# Substitutions in a minibinder against a lotus polygalacturonase inhibitor-like protein

The target was a polygalacturonase inhibitor-like protein from Nelumbo nucifera, or possibly one domain of it.

Target sequence: MLSGKIPKSFGHLNCEELYLSSNKLTGDASILLRENATMTSMILSWNRLDYDLSKIKFAKNLAFLDLSHNRIRRSIPKQITELDNLQLGYNLLCGMIPFGGKVQQLGARSFVHNLCLRGAPLPDCN

Starting binder sequence: MASLFKLLKILNFDDYDENMRILLKFLKYLKNGDKKKAEEILEEIKKKAKEKGYSDEQFDKIVERVIRLAKEGKFVVKRGKEEFYGIN

Folding the sequences together gives this model.
């Protein structure tokens, strides 16, 4: 079972789809998100990733990112509107969900169980 | 994209661990050249795809992409003791 930070060597993997779910990975995914130009899909759910999502820039070809069931913090950056699919449920996120792209088509389940996310596709709680 | 994820969705996303094991078994049979056992798994997934309203063309395109990426070494799956890096 993988534990600790994502190895630097993974930033140089020549793959399109990376499935690292259900491990004990910690820290942030920046090595994968920033440095890998070939990946289009990264499935990192059910880990212990713990970083500030608002400071992350996504790699050029990334289209599908699953970070659900981690410890991801702070706000969701507008750059997620560039993705085709994003799963952020069960994290520690707060703030407005960006409007645009395919975000509002993802459904509420992509964003549920965070600290204080608000806005579509989550229902109003006036 | 996320072709293996699409097969997980067909099988039932709520059973991720079990269904990922099924898909890794399929990929292992392909790697080892056991076409009969690989086809048996695909036929079961195809039945579930039909039940969920997927056309044969939709299912075949998903499977073709999974097989292509596996042959090209473009998948990396690592989960506990389970791992897959390609057919080659």
């Amino acid at each position: 079972m993988l534990s600790g930070k994502i190895p630097k060597s993974f930033g140089h993997l020549n793959c399109e789809e990376l499935y690292l779910s259900s491990n004990k990975l910690t820290g942030d995914a920046s090595i994968l998100l920033r440095e890998n130009a070939t990946m289009t899909s990264m499935i990192l759910s059910w880990n212990r990733l713990d970083y500030d999502l608002s400071k992350i820039k996504f790699a050029k070809n990334l289209a599908f990112l699953d970070l659900s069931h981690n410890r991801i913090r702070r706000s969701i950056p507008k750059q997620i509107t560039e993705l085709d699919n994003l799963q952020l449920g069960y994290n520690l996120l707060c703030g407005m969900i960006p409007f645009g792209g395919k975000v509002q088509q993802l459904g509420a389940r992509s964003f549920v169980h965070n600290l204080c996310l608000r806005g579509a596709p989550l229902p109003d709680c006036n | 994209m996320a072709s293996l994820f699409k097969l997980l969705k067909i099988l039932n996303f709520d059973d991720y661990d079990e269904n990922m094991r099924i898909l890794l078994k399929f990929l292992k049979y392909l790697k080892n050249g056991d076409k009969k056992k690989a086809e048996e798994i695909l036929e079961e997934i195809k039945k579930k795809a039909k039940e969920k309203g997927y056309s044969d063309e939709q299912f075949d395109k998903i499977v073709e992409r999974v097989i292509r990426l596996a042959k090209e070494g473009k998948f990396v799956v690592k989960r506990g003791k389970e791992e897959f890096y390609g057919i080659n």

All structures and binding effects described here were predicted by computation, not measured in a laboratory.

(1) In the presence of L4I, predicted binding to the target appeared unaffected. In the binder's first helix, L4 had rested against target Y19 and hydrogen-bonded to it through the backbone, whereas I4 made such contacts with target E17. Binder S3 and F5 lost hydrogen bonds, but gains elsewhere, including a salt bridge from binder D14 to target R109, may have compensated. The starting design remained the parent sequence.

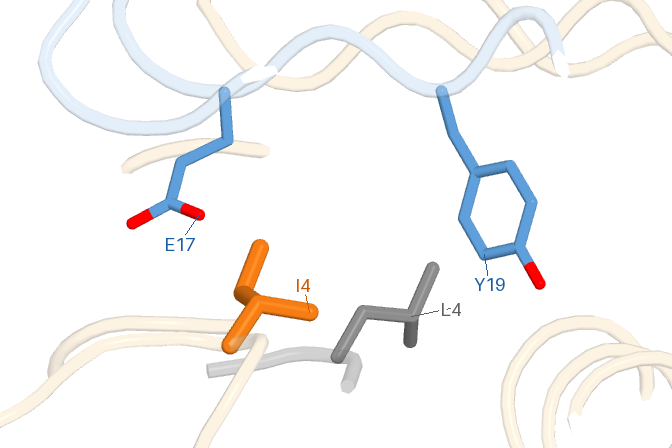
L4I beside target E17 and Y19, with the old side chain in gray, the new one in orange and target residues in blue. Only one of the repeated predictions is pictured each time, with dashes for its possible hydrogen bonds; the text counts only contacts that most of the models share.

(2) The S3K+Y16N+V76L mutant showed greatly reduced binding in the prediction and was discarded. In the parent sequence, binder S3 and Y16 had hydrogen-bonded to target E17 and S21, respectively, while binder V76 lay against target L13, C15 and L18. The mutant could not be placed reliably on the target, so the loss could not be traced to a particular contact or substitution.

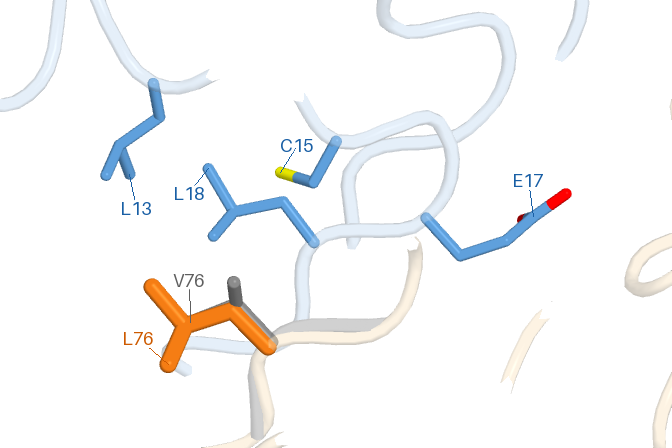
V76L with target L13, C15, E17 and L18.

(3) For F5Y+L69K+V76L, the computed verdict was a probable gain in affinity. In the binder's fourth helix, L69 had merely leaned on target E17, whereas the positively charged K69 formed salt bridges with target E16 and E17. Binder Y5 kept the contact with target F64 and also reached I43, while binder L76 held target L13 and L18 but lost C15. Charge pairing and broader aromatic packing were both plausible causes, though neither was isolated. This mutant became the parent sequence.

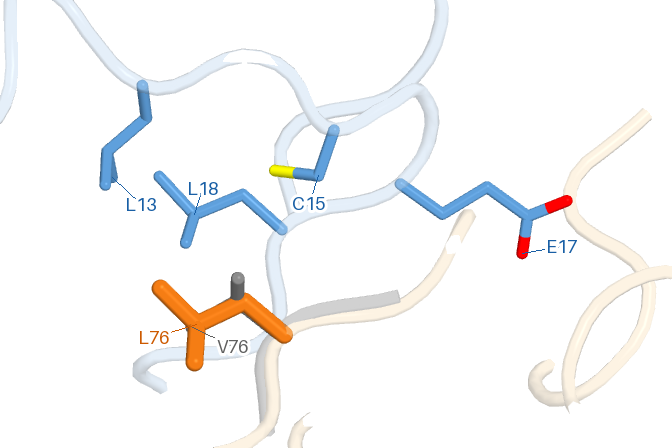
V76L near target L13, C15, E17 and L18.

(4) The K78L mutant of the binder kept about the same predicted affinity and was not adopted. At this strand position, both residues touched target L2, F10 and L20 and made backbone hydrogen bonds to target Y19 and N23. Lysine had probably been contributing through its hydrocarbon stem, a role that leucine could also fill.

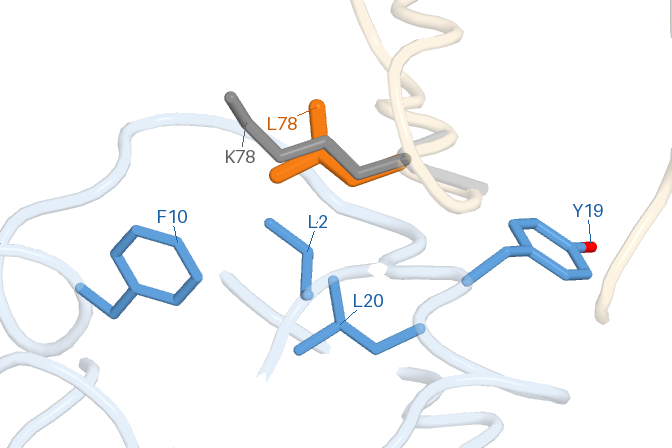
K78L among target L2, F10, Y19 and L20.

(5) With F75L present, modelled binding appeared essentially unchanged. Leucine lay against target E17 as phenylalanine had, suggesting that this contact from the binder's strand did not require a ring. Binder Y16 picked up a contact with target W46 without evident benefit, and the parent sequence was retained.

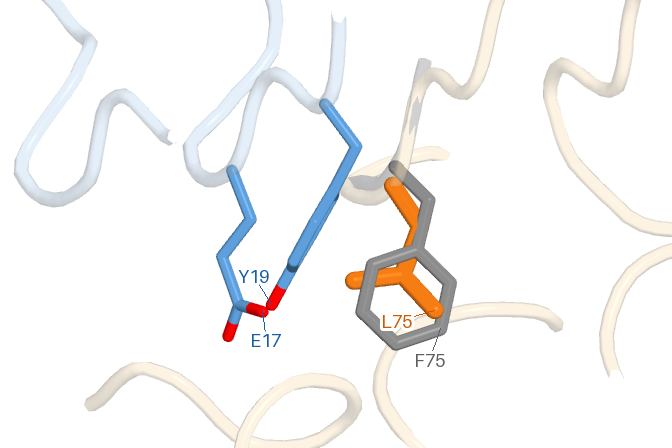
F75L beside target E17 and Y19.

(6) The Y5K+Y16E+K78E mutant showed reduced predicted binding and was set aside. Binder K5 lost the tyrosine's packing against target I43 and F64. In the second helix, binder E16 gave up contacts with target S21 and S22 and brought a negative charge near target D66. Binder E78 kept target L2 but lost F10 and L20. Poorer packing and charge repulsion could each have contributed.

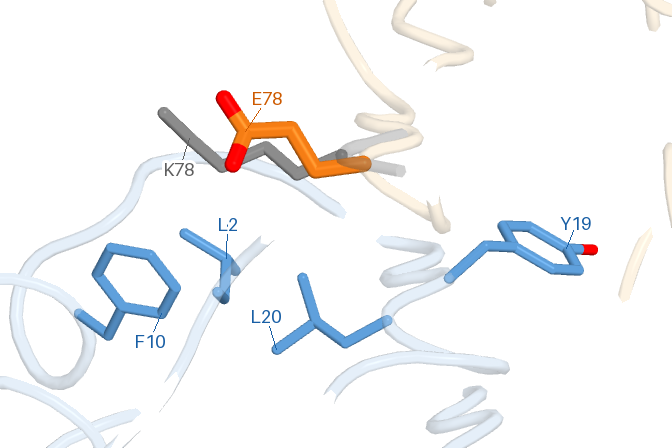
K78E with target L2, F10, Y19 and L20.

(7) The prediction for L4Q+R79K pointed to a large loss in affinity. Binder L4 had packed against target Y19, while binder R79, on the strand, had only grazed target N23. That made the polar replacement of leucine the likelier cause, but no dependable bound arrangement emerged to confirm it. Neither substitution was kept.

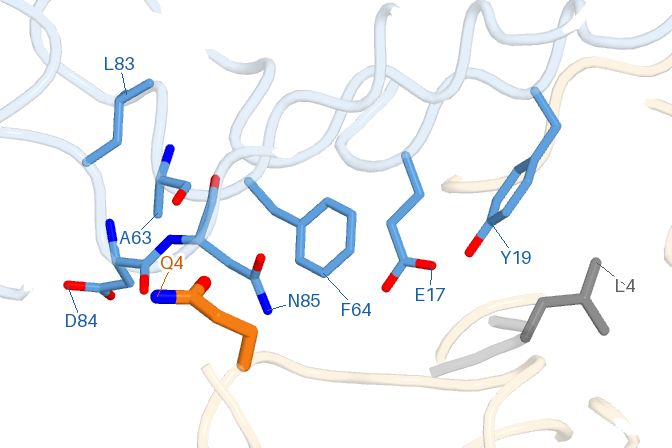
L4Q, with the mutant laid onto the earlier design's pose, near target E17, Y19 and F64.

(8) The L76Y+K78Y mutant of the binder gained predicted affinity. Binder L76 had touched target L13 and L18, and the larger Y76 extended that contact to F10, C15 and L20. Binder Y78 kept target L2 but no longer reached F10 or L20. Both positions preserved their backbone pairing with the target strand. One ring thus covered much of a hydrophobic patch, a possible reason for the gain, although the substitutions arrived together. Both entered the parent sequence.

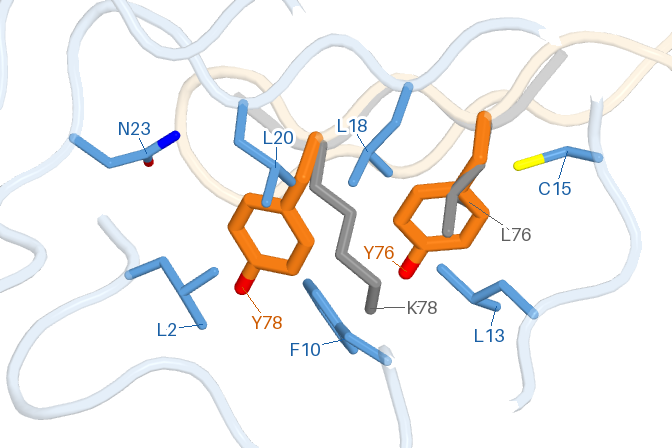
L76Y+K78Y against target L2, F10, L13, C15, L18, L20 and N23.

(9) In the presence of Y76V, computed binding appeared diminished. Valine maintained the backbone hydrogen bonds and still touched target C15 and L18, but lost F10, L13 and L20. Because binder Y78 was unchanged, this comparison isolated the value of Y76, which probably lay in its reach across the patch. Tyrosine stayed in the parent sequence.

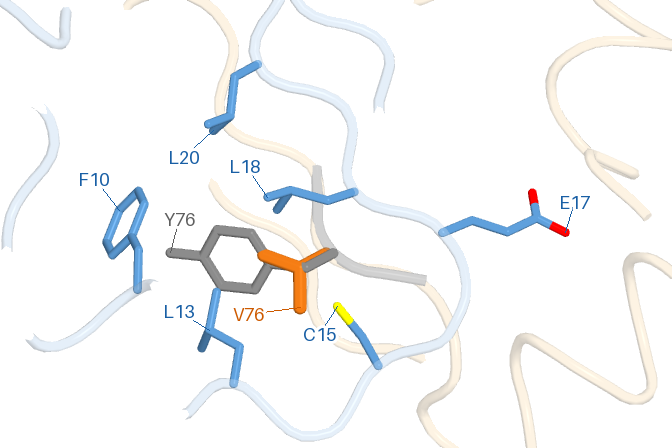
Y76V among target F10, L13, C15, E17, L18 and L20.

(10) The K81E mutant showed about the same predicted binding and was not carried forward. Either side chain in this binder loop only brushed target M1, so the charge reversal was probably too peripheral to matter.

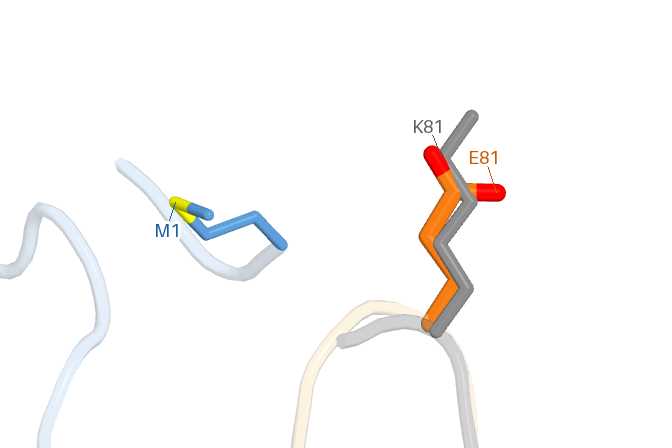
K81E near target M1.

(11) For Y5F+K69L, the modelling indicated a probable loss in affinity. Binder F5 retained target F64 but lost the contact with I43 and the backbone hydrogen bond to Y19. Binder L69 touched target E16 and E17 without pairing with their charges, and the salt bridge from binder K74 to target E16 also disappeared. This double reversion supported keeping Y5 and K69 in the parent sequence, but did not separate their contributions.

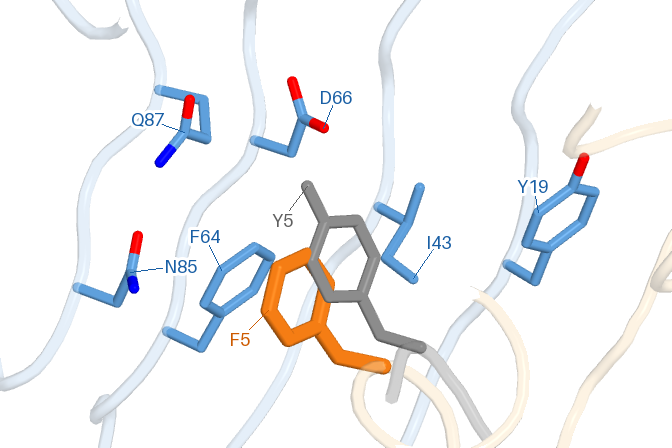
Y5F with target Y19, I43, F64 and D66.

(12) The Y16F mutant of the binder lost predicted affinity and was rejected. Both rings lay against target S21 and S22, so the contacts did not explain the difference. The tyrosine hydroxyl may have been better suited to these polar serines.

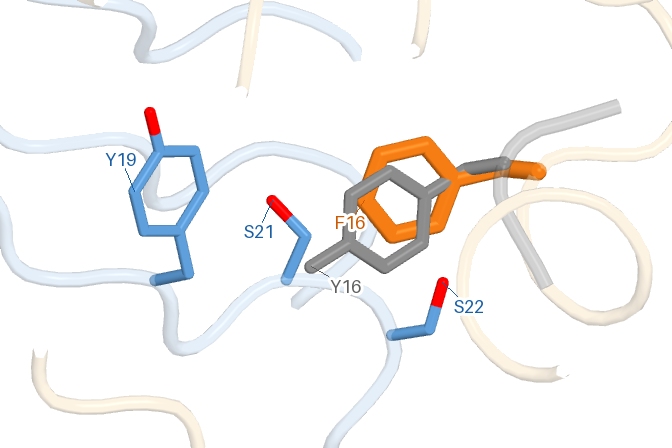
Y16F beside target Y19, S21 and S22.

(13) With G73Q+K74Y present, modelled binding appeared sharply diminished. Binder Q73, like the glycine before it, scarcely met target N14 and C15. Binder Y74 kept the backbone pairing with target E16 and E17 but lost the salt bridge to E16, and binder Y5 lost its backbone hydrogen bond to target Y19. The missing charge may have mattered, as may the removal of glycine, which allows loop conformations that strain other residues. The parent sequence stood.

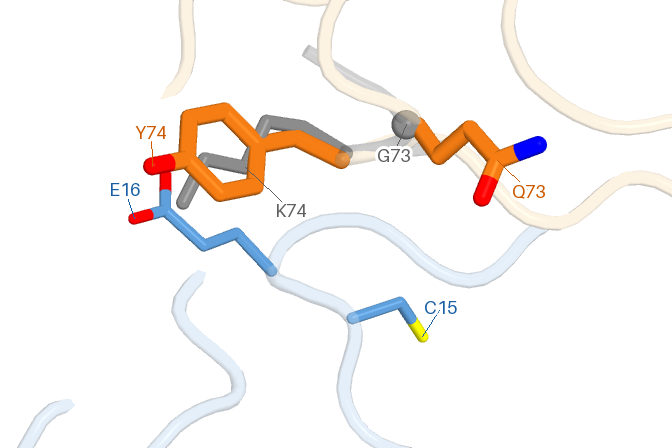
G73Q+K74Y near target C15 and E16.

(14) The A2L+F13L+V77Q mutant showed far weaker predicted binding and was dropped. Binder A2 had packed against target F64, and binder V77 against target Y19, while binder F13 had only skimmed target S45, D66 and S68. Added bulk at position 2 or polarity at position 77 could have been disruptive, but without a credible model of the complex the cause remained open.

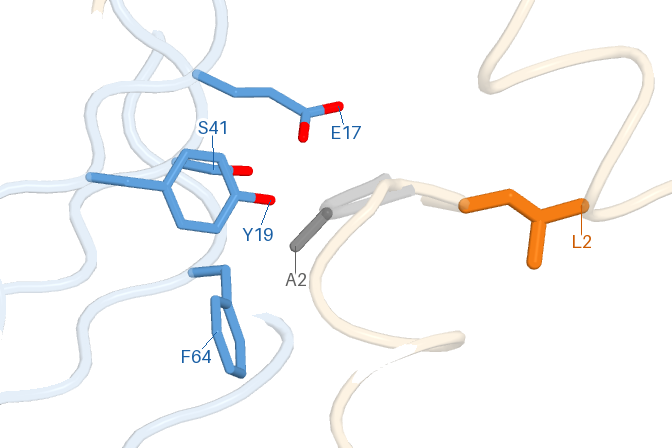
A2L, with the mutant laid onto the earlier design's pose, near target E17, Y19, S41 and F64.

(15) The computed reading of V77N was a probable loss in affinity. Asparagine still touched target Y19, so the contacts offered no clear explanation. Valine is hydrophobic and favors strand conformations, and may have suited both the target's ring and the binder's backbone better. V77 was retained.

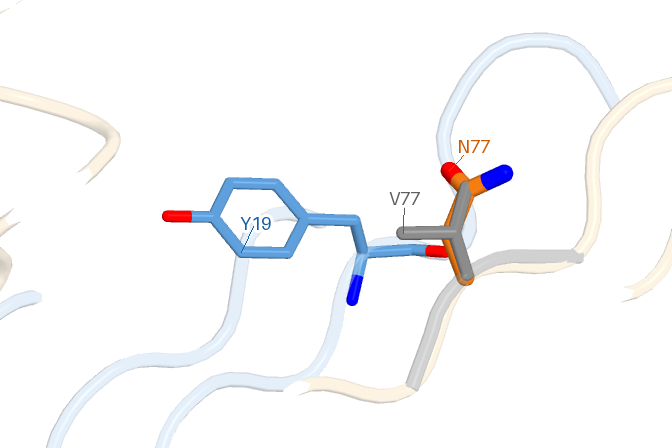
V77N against target Y19.

(16) The L4D mutant of the binder lost much of its predicted affinity and was discarded. Aspartate gave up leucine's contacts with target Y19 and placed a negative charge close to target E17. The binder shifted on the target, and its S3 and Y5 lost their hydrogen bonds to target E17 and Y19, respectively. Since isoleucine had been tolerated here, the position appeared to need a hydrophobic side chain, with repulsion probably adding to the penalty.

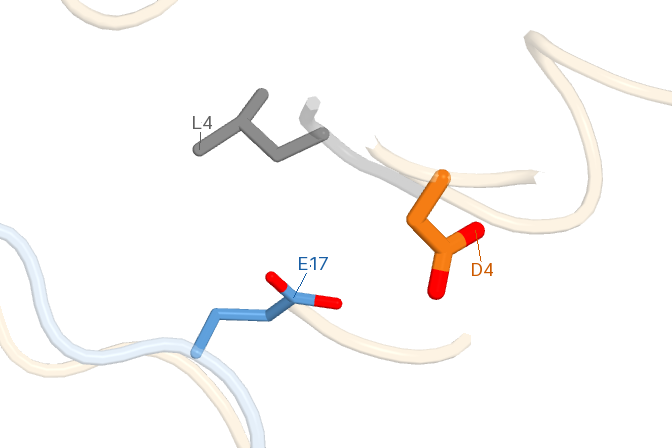
L4D near target E17, with the old binder laid onto the new pose.

(17) In the presence of F13L, predicted binding appeared enhanced. This loop residue exchanged marginal contacts with target S45, D66 and S68 for an equally marginal one with W46. The benefit may have been indirect, because binder Y5 gained a hydrogen bond to target D66. F13L joined the parent sequence. It had also been part of mutant 14, illustrating how an unfavorable combination can contain a useful substitution.

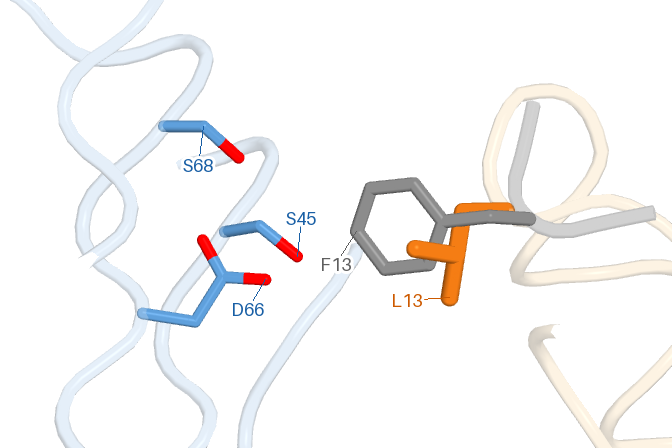
F13L with target S45, D66 and S68.

(18) The F75Y mutant showed improved binding in the model and became the parent sequence. Both residues rested against target E17, so the contacts did not account for the gain. Leucine had earlier matched phenylalanine here, which suggested that the advantage came from the added hydroxyl, perhaps a better neighbor for a charged surface.

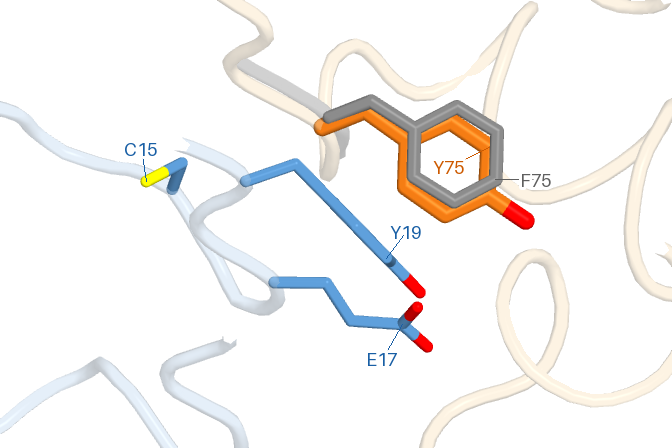
F75Y beside target C15, E17 and Y19.

(19) For K69Y, the prediction suggested no real difference in affinity. Tyrosine replaced the salt bridges to target E16 and E17 with packing against both and a hydrogen bond to E16, while binder M1 gained a contact with target F64. Positive charge was apparently dispensable when other interactions took its place. The parent sequence kept K69.

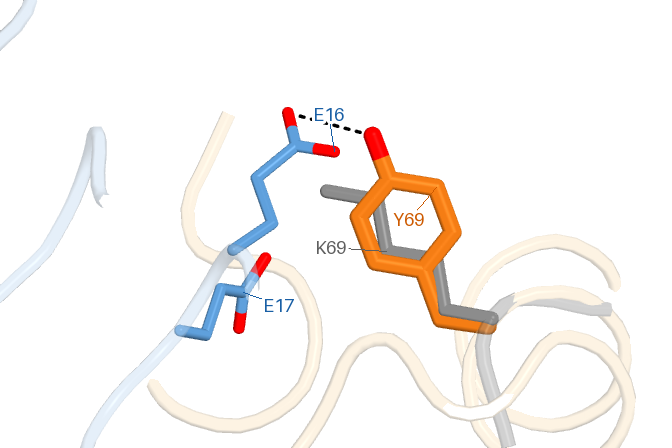
K69Y beside target E16 and E17.

The best design overall was mutant 18, which carried F5Y+F13L+L69K+F75Y+V76Y+K78Y relative to the starting binder. It was predicted to bind far better than that binder, and its interface was modelled with confidence.

Final binder sequence: MASLYKLLKILNLDDYDENMRILLKFLKYLKNGDKKKAEEILEEIKKKAKEKGYSDEQFDKIVERVIRKAKEGKYYVYRGKEEFYGIN

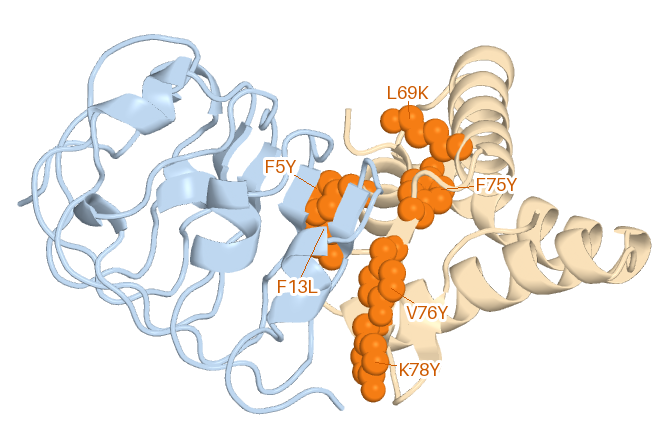
The whole final complex, with the target in pale blue, the binder in pale orange and side chains that differ from the start as orange spheres.

Against this target, the predictions favored a binder whose residues 74 to 78 paired backbone to backbone with target E16, E17 and Y19. Along that segment, they preferred tyrosine at 75, a large aromatic side chain at 76 to cover target F10, L13, C15, L18 and L20, and valine over asparagine at 77. Position 78 accommodated lysine, leucine or tyrosine, each able to pack against target L2.

Elsewhere in the binder, the predictions favored a hydrophobic residue at 4 against target Y19, leucine over phenylalanine at 13, and tyrosine at 16 beside target S21 and S22. Tyrosine at 5, which reached target I43, F64 and D66, was also favored, though tested only in combinations. The target's acidic E16 and E17 were well matched by lysine or tyrosine at binder position 69, with binder S3, G73 and K74 best left in place. The changes to avoid were placing acidic side chains near target E17 or D66, making the hydrophobic contacts with target Y19 polar, and shrinking binder Y76.